Engineer: What are the two starting sequences? The target is a DUF6455 domain-containing protein from Rhodobacterales, and the binder is a 92-residue minibinder.

Analyst: Here they are, each numbered from its first residue.

Target: MKPMGSLTEHYWLVQRMAKALGCDTAQAVEEGRLDPQEWAEMVTRCRGCQVTCACRDWLARAELEEAPRAEAIGGCENALVFAEL
Starting binder: DKKDREKMSPLDIPMLIIVIMLDLFKNGQDIDSFNFDDLDIPDNFDVKLFEKLSKKAIKALKKKFPDDKSKVESFKALVARFKKYLKKKLKG

Here is the predicted structure of the unmutated complex.
């Protein structure tokens, strides 16, 4: 059984995924498209993610690329949220 | 390389703190349940941005719990206790 990741660890994974997809979370918060409660829910969903190891590898590759990727890693619990940002 | 935290936007430390406090609130815990010293809060911490984000969080909680004022007041109390911790930390 895989333990849940820490809150701090998954906060940063959520931010890294957003950046890899070309989402500007600071702007989303400023414009009211993302509030802090919704952000906390994203972190909680990420802490329950079944693909965390693959997610870190995926992010490392995406961060070497200049263009944002179109979709989150398969199995990402926040894929629908990222699509609406 | 572990530089992800050094590429932070100015939003990140204040937002991370708000997310931590929302988790504490959800679990009925106080700020001493999390070791904020581990976050390495900078001397130039943007208190104004933190307060703006806390107001957005309170607004969201009021919308989510419109008939439960005690929940909103509980979160406001957590914010106040964190601000007291922060004042002591930045004073030194």
């Amino acid at each position: 059984m895989k333990p849940m990741g820490s809150l701090t660890e998954h906060y940063w994974l959520v931010q890294r995924m957003a950046k890899a997809l070309g989402c500007d979370t600071a702007q989303a918060v400023e414009e009211g498209r993302l509030d802090p409660q919704e952000w906390a829910e994203m972190v909680t969903r990420c802490r329950g993610c079944q693909v965390t190891c693959a997610c870190r590898d995926w992010l490392a590759r995406a961060e070497l690329e200049e263009a944002p990727r179109a979709e989150a890693i398969g199995g990402c619990e926040n894929a629908l949220v990222f699509a609406e940002l | 390389d572990k530089k992800d935290r050094e590429k932070m936007s100015p939003l990140d430390i204040p937002m991370l703190i708000i997310v931590i406090m929302l988790d504490l609130f959800k679990n009925g815990q106080d700020i001493d349940s999390f070791n904020f010293d581990d976050l390495d809060i900078p001397d130039n911490f943007d208190v104004k941005l933190f307060e703006k984000l806390s107001k957005k969080a309170i607004k969201a909680l009021k919308k989510k719990f419109p008939d439960d004022k005690s929940k909103v007041e509980s979160f406001k109390a957590l914010v106040a206790r964190f601000k007291k911790y922060l004042k002591k930390k930045l004073k030194g």

Engineer: What does the site look like?

Analyst: It is mostly helical. The target offers a greasy, partly aromatic surface built from Tyr11, Trp12, Val29, Pro36, Trp39, Ala40 and Val43. Charged residues surround it: Lys19, Glu30, Glu41 and Arg47, plus an acidic stretch at Glu63, Glu65 and Glu66. The binder lays helix 2 across the greasy part, with Leu11, Met15, Leu16, Val19 and Leu22 facing the target, while helix 3 adds contacts near Val29 and Pro36. All of this is computed: a prediction model supplies both the structures and the judgment of each change, and no experiment has tested either.

Engineer: The first step is p.Ala57Thr. Ala57 sits on the binder's helix 3 and packs against the target's Pro36. What happens?

Analyst: Predicted affinity falls, so the parent sequence stays as it was. Thr57 makes only marginal contact with Pro36, and the binder's Asp12 loses its side-chain hydrogen bond to the target's Tyr11. A likely reason is that threonine is bulkier and more polar than this small, greasy contact suits.

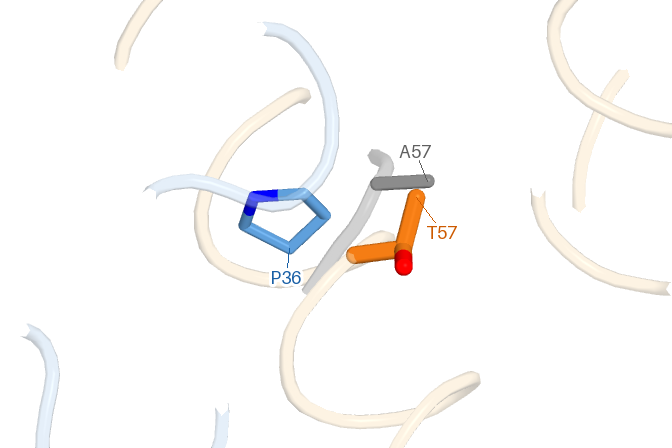
Close-up of p.Ala57Thr, with the old side chain in gray, the new one in orange and the target's Pro36 in blue. Dashes in these pictures mark polar contacts in a single prediction; a bond that most other predictions lack is treated as absent in the text.

Engineer: Next is p.Ser9His, in the loop before helix 2. Ser9 has no steady contact with the target. Does a larger, aromatic ring matter there?

Analyst: Hardly: predicted affinity is about unchanged, and the parent sequence is kept. His9 only grazes the target's Ala26, while Asp12 stops packing on Gln15. The new ring seems to find little to hold, which would fit the flat result.

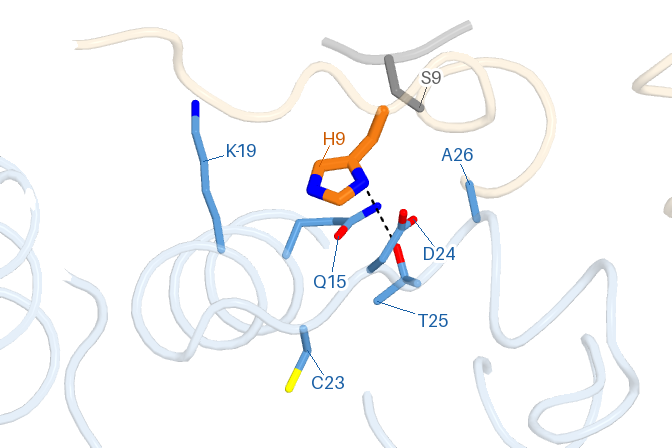
Close-up of p.Ser9His, with target residues Gln15, Lys19, Cys23, Asp24, Thr25 and Ala26 drawn.

Engineer: This step pairs p.Met8Gln with p.Leu39Phe. Met8, in the same loop, packs on the target's Trp12. Leu39, in the loop after helix 2, just reaches Thr8. How does the pair fare?

Analyst: The pair is predicted to weaken binding, and neither change is carried forward. Gln8 and Phe39 both end up without steady target contacts. The binder's Ile13 now packs on Trp12, but Asp12 loses contacts with Tyr11 and Gln15. Swapping greasy methionine for polar glutamine beside a tryptophan is a plausible cost, though the pair can't show how much each change contributes.

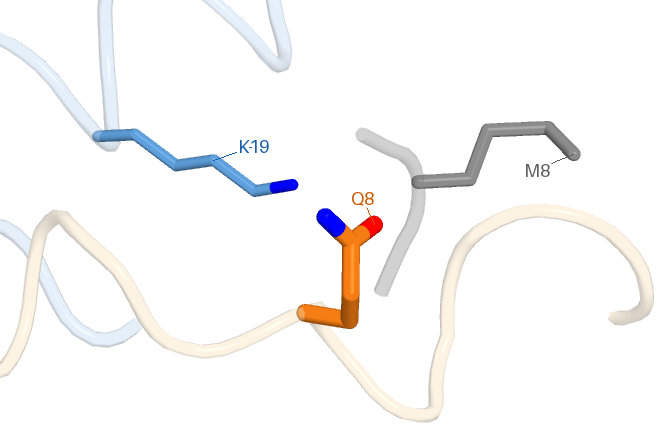
Close-up of p.Met8Gln, with the old binder laid onto the new pose and the target's Lys19 drawn.

Engineer: Another pair: p.Glu6Leu and p.Leu22Ile. Glu6, on helix 1, has no steady target contact. Leu22, on helix 2, packs on Pro36 and Ala40. What changes?

Analyst: Predicted affinity rises, and both changes enter the parent sequence. Leu6 packs on the target's Lys19 and Glu63, while Ile22 keeps the contacts Leu22 had. Nearby, Lys2 packs on Glu66, and Arg5 hydrogen-bonds to the backbone of Lys19 and Ala20. Asp12 loses some contacts with Tyr11 and Gln15. Removing an acid near Glu63 may help, but the two changes were never separated.

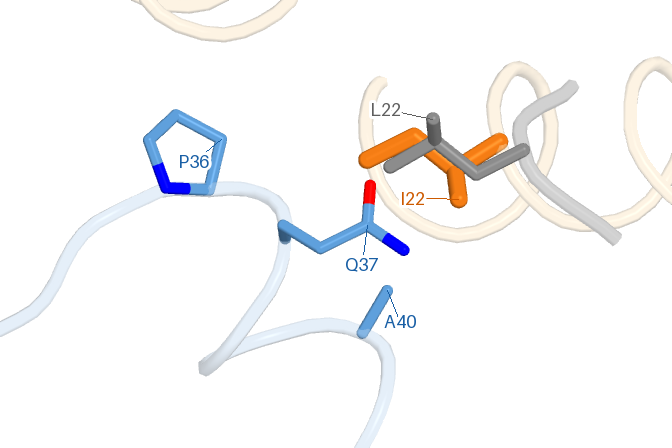
Close-up of p.Leu22Ile, with target residues Pro36, Gln37 and Ala40 drawn.

Engineer: On that new parent, the step is p.Asp23Leu with p.Lys56His. Asp23, on helix 2, packs on Leu7 and forms a salt bridge with the target's Arg47. Lys56, on helix 3, packs on Val29 and Pro36. What is the effect?

Analyst: Predicted affinity decreases sharply, so the parent sequence stands. Leu23 packs on Leu7 and Ala40 but can't form the salt bridge with Arg47. His56 still packs on Val29 and Pro36. Losing the charge pair is a reasonable suspect, although the blame can't be divided between the two changes.

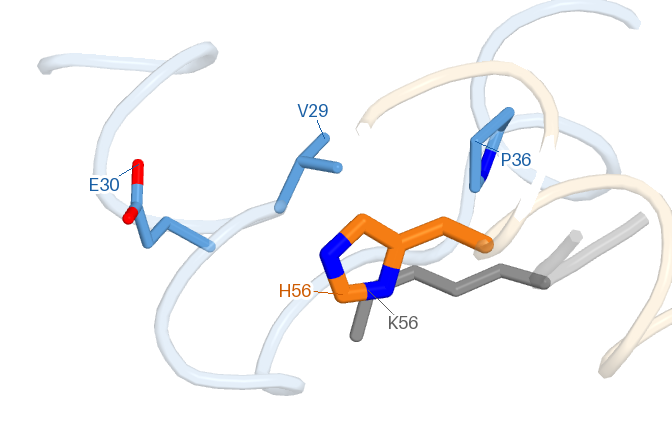
Close-up of p.Lys56His, with target residues Val29, Glu30 and Pro36 drawn.

Engineer: Now p.Ile18Asp, on helix 2. Ile18 makes only slight contact with Pro36 and Trp39. Is the position tolerant?

Analyst: Not of aspartate. The change is predicted to weaken binding severely and is dropped. The model no longer places the binder with confidence, so there are no new contacts to interpret. A negative charge probably sits badly on a helix face near proline and tryptophan.

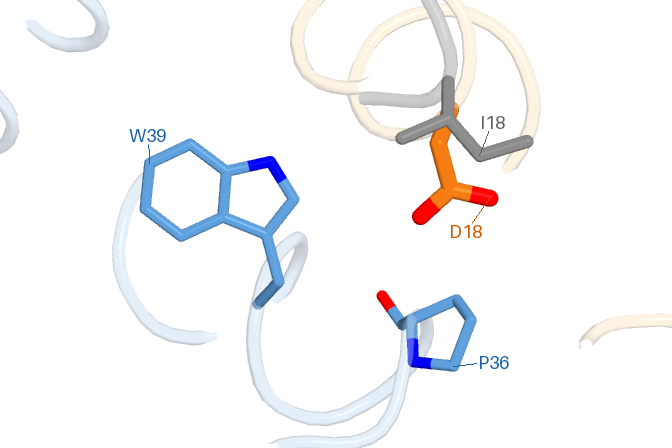
Close-up of p.Ile18Asp, with target residues Pro36 and Trp39 drawn.

Engineer: Next comes p.Lys7Glu, just after helix 1. Lys7 lightly touches the target's Lys19. What does reversing its charge do?

Analyst: Predicted affinity falls, and Lys7 stays. Glu7 has no steady target contact, Lys2 no longer packs on Glu66, and Arg5 loses its hydrogen bonds to the backbone of Lys19 and Ala20. Opposite charges at Glu7 and Lys19 might have suggested a gain, so simple pairing doesn't explain this result.

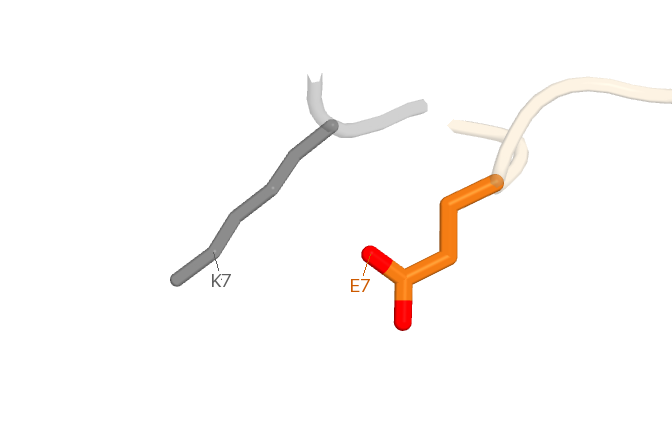
Close-up of p.Lys7Glu, with the old binder laid onto the new pose and no target residue close enough to be drawn.

Engineer: The following step is p.Arg5Glu. On helix 1, the Arg5 side chain hydrogen-bonds to the backbone of Lys19, Ala20, Glu65 and Ala67, and it packs on Pro68. Can glutamate stand in?

Analyst: Apparently not: predicted affinity decreases, and arginine is retained. Glu5 makes no steady target contact. Lys2 also loses its packing on Glu66, and Asp12 its salt bridge with Lys19. Losing arginine's hydrogen bonds is the likeliest cost.

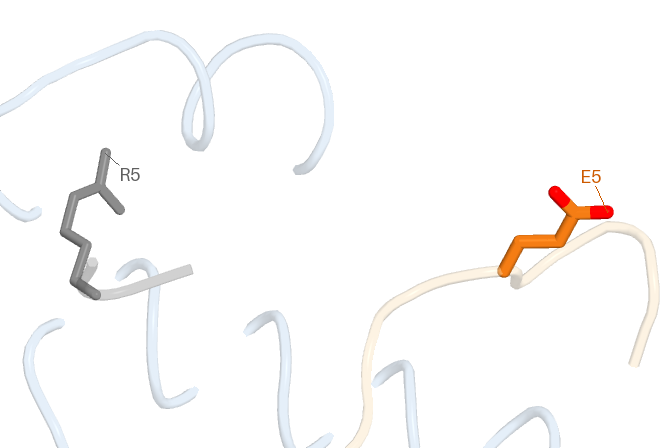
Close-up of p.Arg5Glu, with the old binder laid onto the new pose and no target residue close enough to be drawn.

Engineer: What about p.Lys2Thr together with p.Arg5Ile? Both positions are on helix 1. Lys2 packs on Glu66 and forms a salt bridge with it, and Arg5 has the contacts just described.

Analyst: Together they are predicted to weaken binding, so the parent sequence is unchanged. Thr2 and Ile5 both lack steady target contacts, and Leu6 loses its packing on Lys19 and Glu63. Neither new side chain carries the positive charge that suits this acidic stretch, but the pair alone can't apportion the loss.

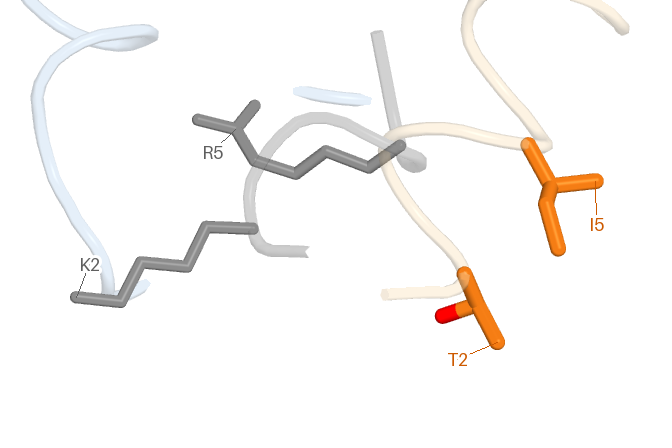
Close-up of p.Arg5Ile and p.Lys2Thr, with the old binder laid onto the new pose and no target residue close enough to be drawn.

Engineer: Then p.Arg5Ile by itself, with Lys2 left in place?

Analyst: Predicted affinity still falls, and Arg5 remains. Ile5 finds no steady contact, and Lys2 stops packing on Glu66, though the backbone of Lys7 gains a hydrogen bond to Lys19. Losing Arg5 is therefore enough to hurt by itself, probably because isoleucine's side chain cannot hydrogen-bond.

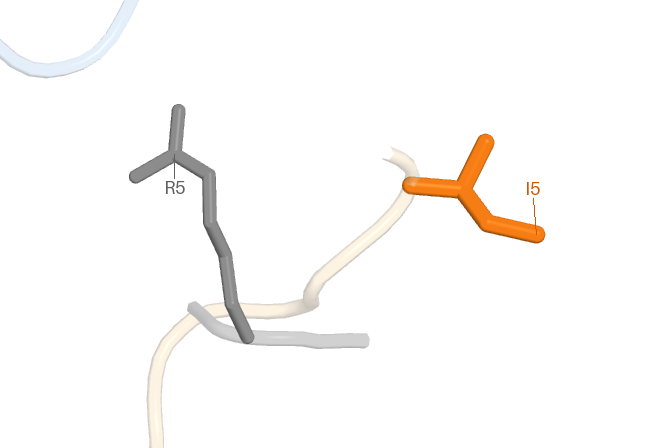
Close-up of p.Arg5Ile, with the old binder laid onto the new pose and no target residue close enough to be drawn.

Engineer: The next step is p.Asp1Ser, at the binder's first residue, which has no steady target contact. Does it register at all?

Analyst: It does: predicted affinity increases, and Ser1 joins the parent sequence. Ser1 doesn't touch the target either, but Arg5 gains a hydrogen bond to the backbone of Glu66. Removing a negative charge from the end of the binder that meets the acidic stretch may ease repulsion.

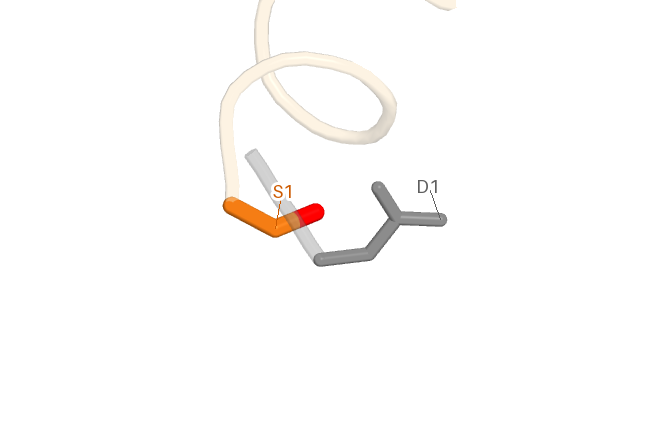
Close-up of p.Asp1Ser, with no target residue close enough to be drawn.

Engineer: On helix 3, p.Lys52Tyr replaces a lysine that forms a salt bridge with the target's Glu30. What is the result?

Analyst: The change is predicted to strengthen binding, and Tyr52 is carried forward. It merely brushes Glu30, so the salt bridge is gone. Elsewhere, Leu11 packs on Glu30, Lys2 has a salt bridge with Glu66, and Asp12 hydrogen-bonds to Gln15, while Met15 loses contacts with Thr25 and Ala26. Tyr52's own contacts don't explain the gain.

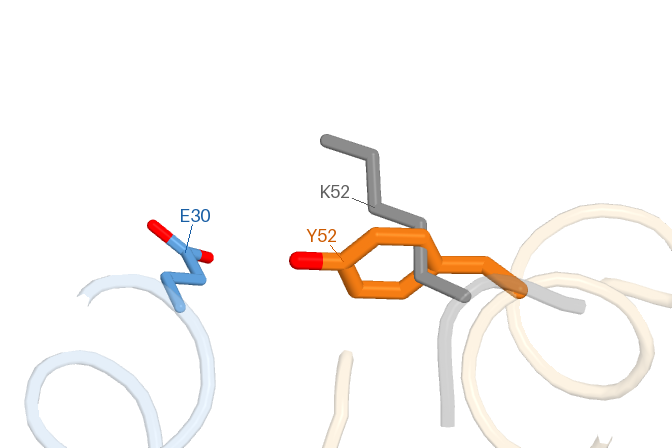
Close-up of p.Lys52Tyr, with the target's Glu30 drawn.

Engineer: Back on helix 1, consider p.Lys2Asn. The Lys2 side chain now hydrogen-bonds to the backbone of Leu64, and it packs on and forms a salt bridge with Glu66. Is asparagine enough?

Analyst: Predicted affinity decreases, so Lys2 stays. Asn2 still packs on Glu66, but the salt bridge and the hydrogen bond to Leu64 are lost. Asparagine is shorter and uncharged, which likely accounts for the drop.

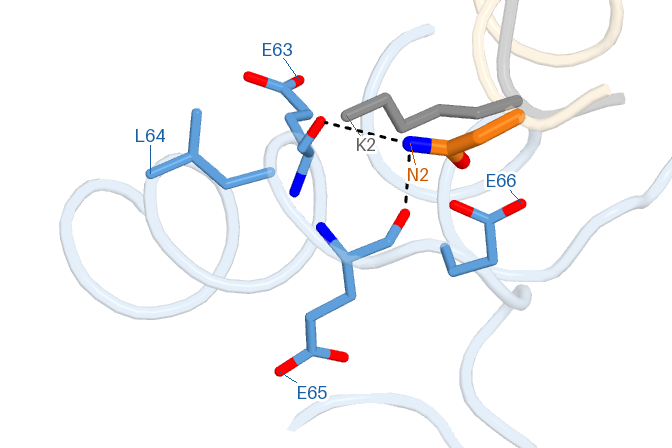
Close-up of p.Lys2Asn, with target residues Glu63, Leu64, Glu65 and Glu66 drawn.

Engineer: And p.Arg5Tyr? Arg5 now hydrogen-bonds to the backbone of Glu65, Glu66 and Ala67 and packs on Pro68.

Analyst: This too is predicted to weaken binding, and the parent sequence keeps arginine. Tyr5 has only faint contact with Lys19 and Gly22, and Lys2 loses its hydrogen bond to Leu64. An aromatic ring evidently doesn't replace arginine's set of hydrogen bonds in the model.

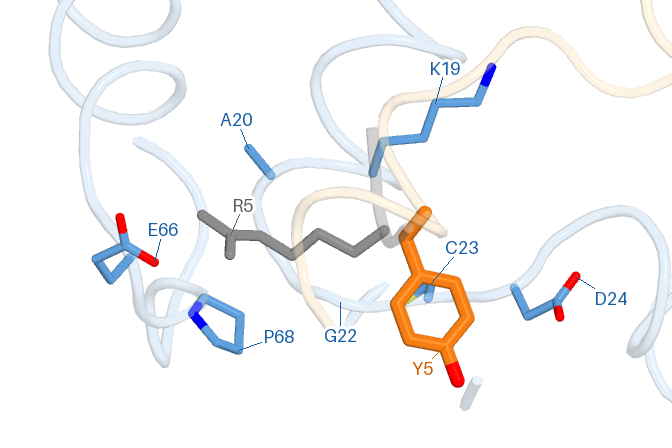
Close-up of p.Arg5Tyr, with target residues Lys19, Ala20, Gly22, Cys23, Asp24, Glu66 and Pro68 drawn.

Engineer: Next, p.Lys26Pro, toward the end of helix 2. Lys26 is only marginally in contact with Gln37 and Glu41. What follows?

Analyst: A large fall in predicted affinity, and the change is rejected. The model loses confidence in how the binder sits, so contacts can't be compared. Proline tends to disrupt helices, and helix 2 supplies much of the interface, which is the probable cause.

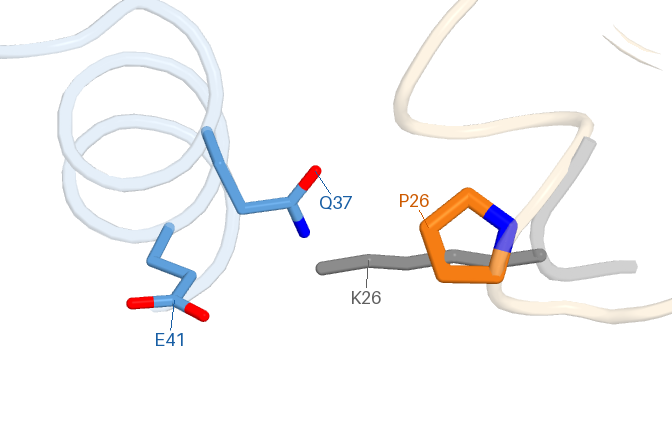
Close-up of p.Lys26Pro, with target residues Gln37 and Glu41 drawn.

Engineer: Position 9 returns with p.Ser9Thr. Ser9 now lightly touches Ala26. Does one extra methyl group matter?

Analyst: Predicted affinity falls, and serine is kept. Thr9 grazes Lys19 as well as Ala26, but Leu11 stops packing on Glu30 and Ala60 on Gln37. Size alone is a poor explanation, since the larger histidine was about neutral in an earlier parent. The cause stays unclear.

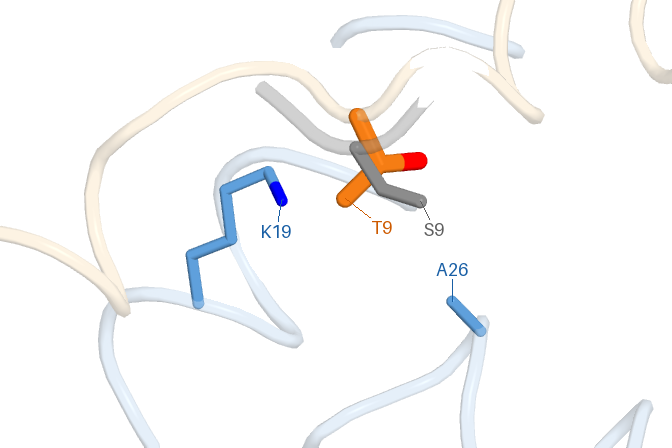
Close-up of p.Ser9Thr, with target residues Lys19 and Ala26 drawn.

Engineer: The step here is p.Leu6Ile with p.Leu11Ile. Leu6 packs on Lys19 and Glu63, and Leu11, on helix 2, packs on Ala26 and Glu30. Are these leucines interchangeable with isoleucine?

Analyst: Not as a pair: predicted affinity decreases, and both leucines remain. Ile6 has weaker contact with Lys19 and Glu63, while Ile11 packs on Ala26 and Val29 instead of Glu30. The differently branched side chains may fit less well, but the two effects aren't separated.

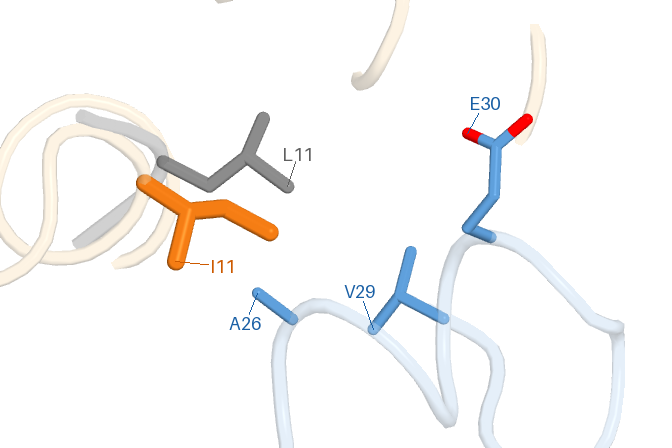
Close-up of p.Leu11Ile, with target residues Ala26, Val29 and Glu30 drawn.

Engineer: Which design is best overall?

Analyst: The parent sequence as it now stands, with p.Asp1Ser, p.Glu6Leu, p.Leu22Ile and p.Lys52Tyr. Its predicted affinity is far above the starting design's, and its modelled interface is confident.

Final binder: SKKDRLKMSPLDIPMLIIVIMIDLFKNGQDIDSFNFDDLDIPDNFDVKLFEYLSKKAIKALKKKFPDDKSKVESFKALVARFKKYLKKKLKG

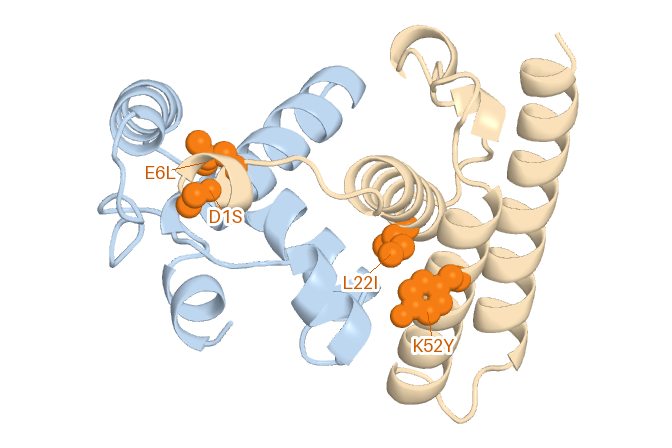
The whole final complex, with the target in pale blue, the binder in pale orange and the side chains that differ from the start as orange spheres.

Engineer: So what does this target want from a binder?

Analyst: The predictions favor a greasy helix 2 across Tyr11, Trp12, Pro36, Trp39 and Ala40, with Met15, Leu16, Val19 and Ile22 in contact. Leucine is the safer choice at 6 and 11, though isoleucine was tried there only as a pair. At 57, small alanine beats threonine against Pro36.

Helix 1 needs positive charge facing the acidic stretch. Arg5 has the clearest support, since glutamate, isoleucine and tyrosine each do worse alone. Lys2 is also favored over asparagine, and Lys7 over glutamate. At the first residue, serine is preferred to aspartate.

Some lessons stay tentative. Keeping Met8 near Trp12 and Asp23 near Arg47 looks sensible, but both were changed only alongside another residue. Tyr52 is favored without a clear contact to explain it. What to avoid is plainer: aspartate at 18 and proline at 26, each of which costs the model its confident placement of the binder.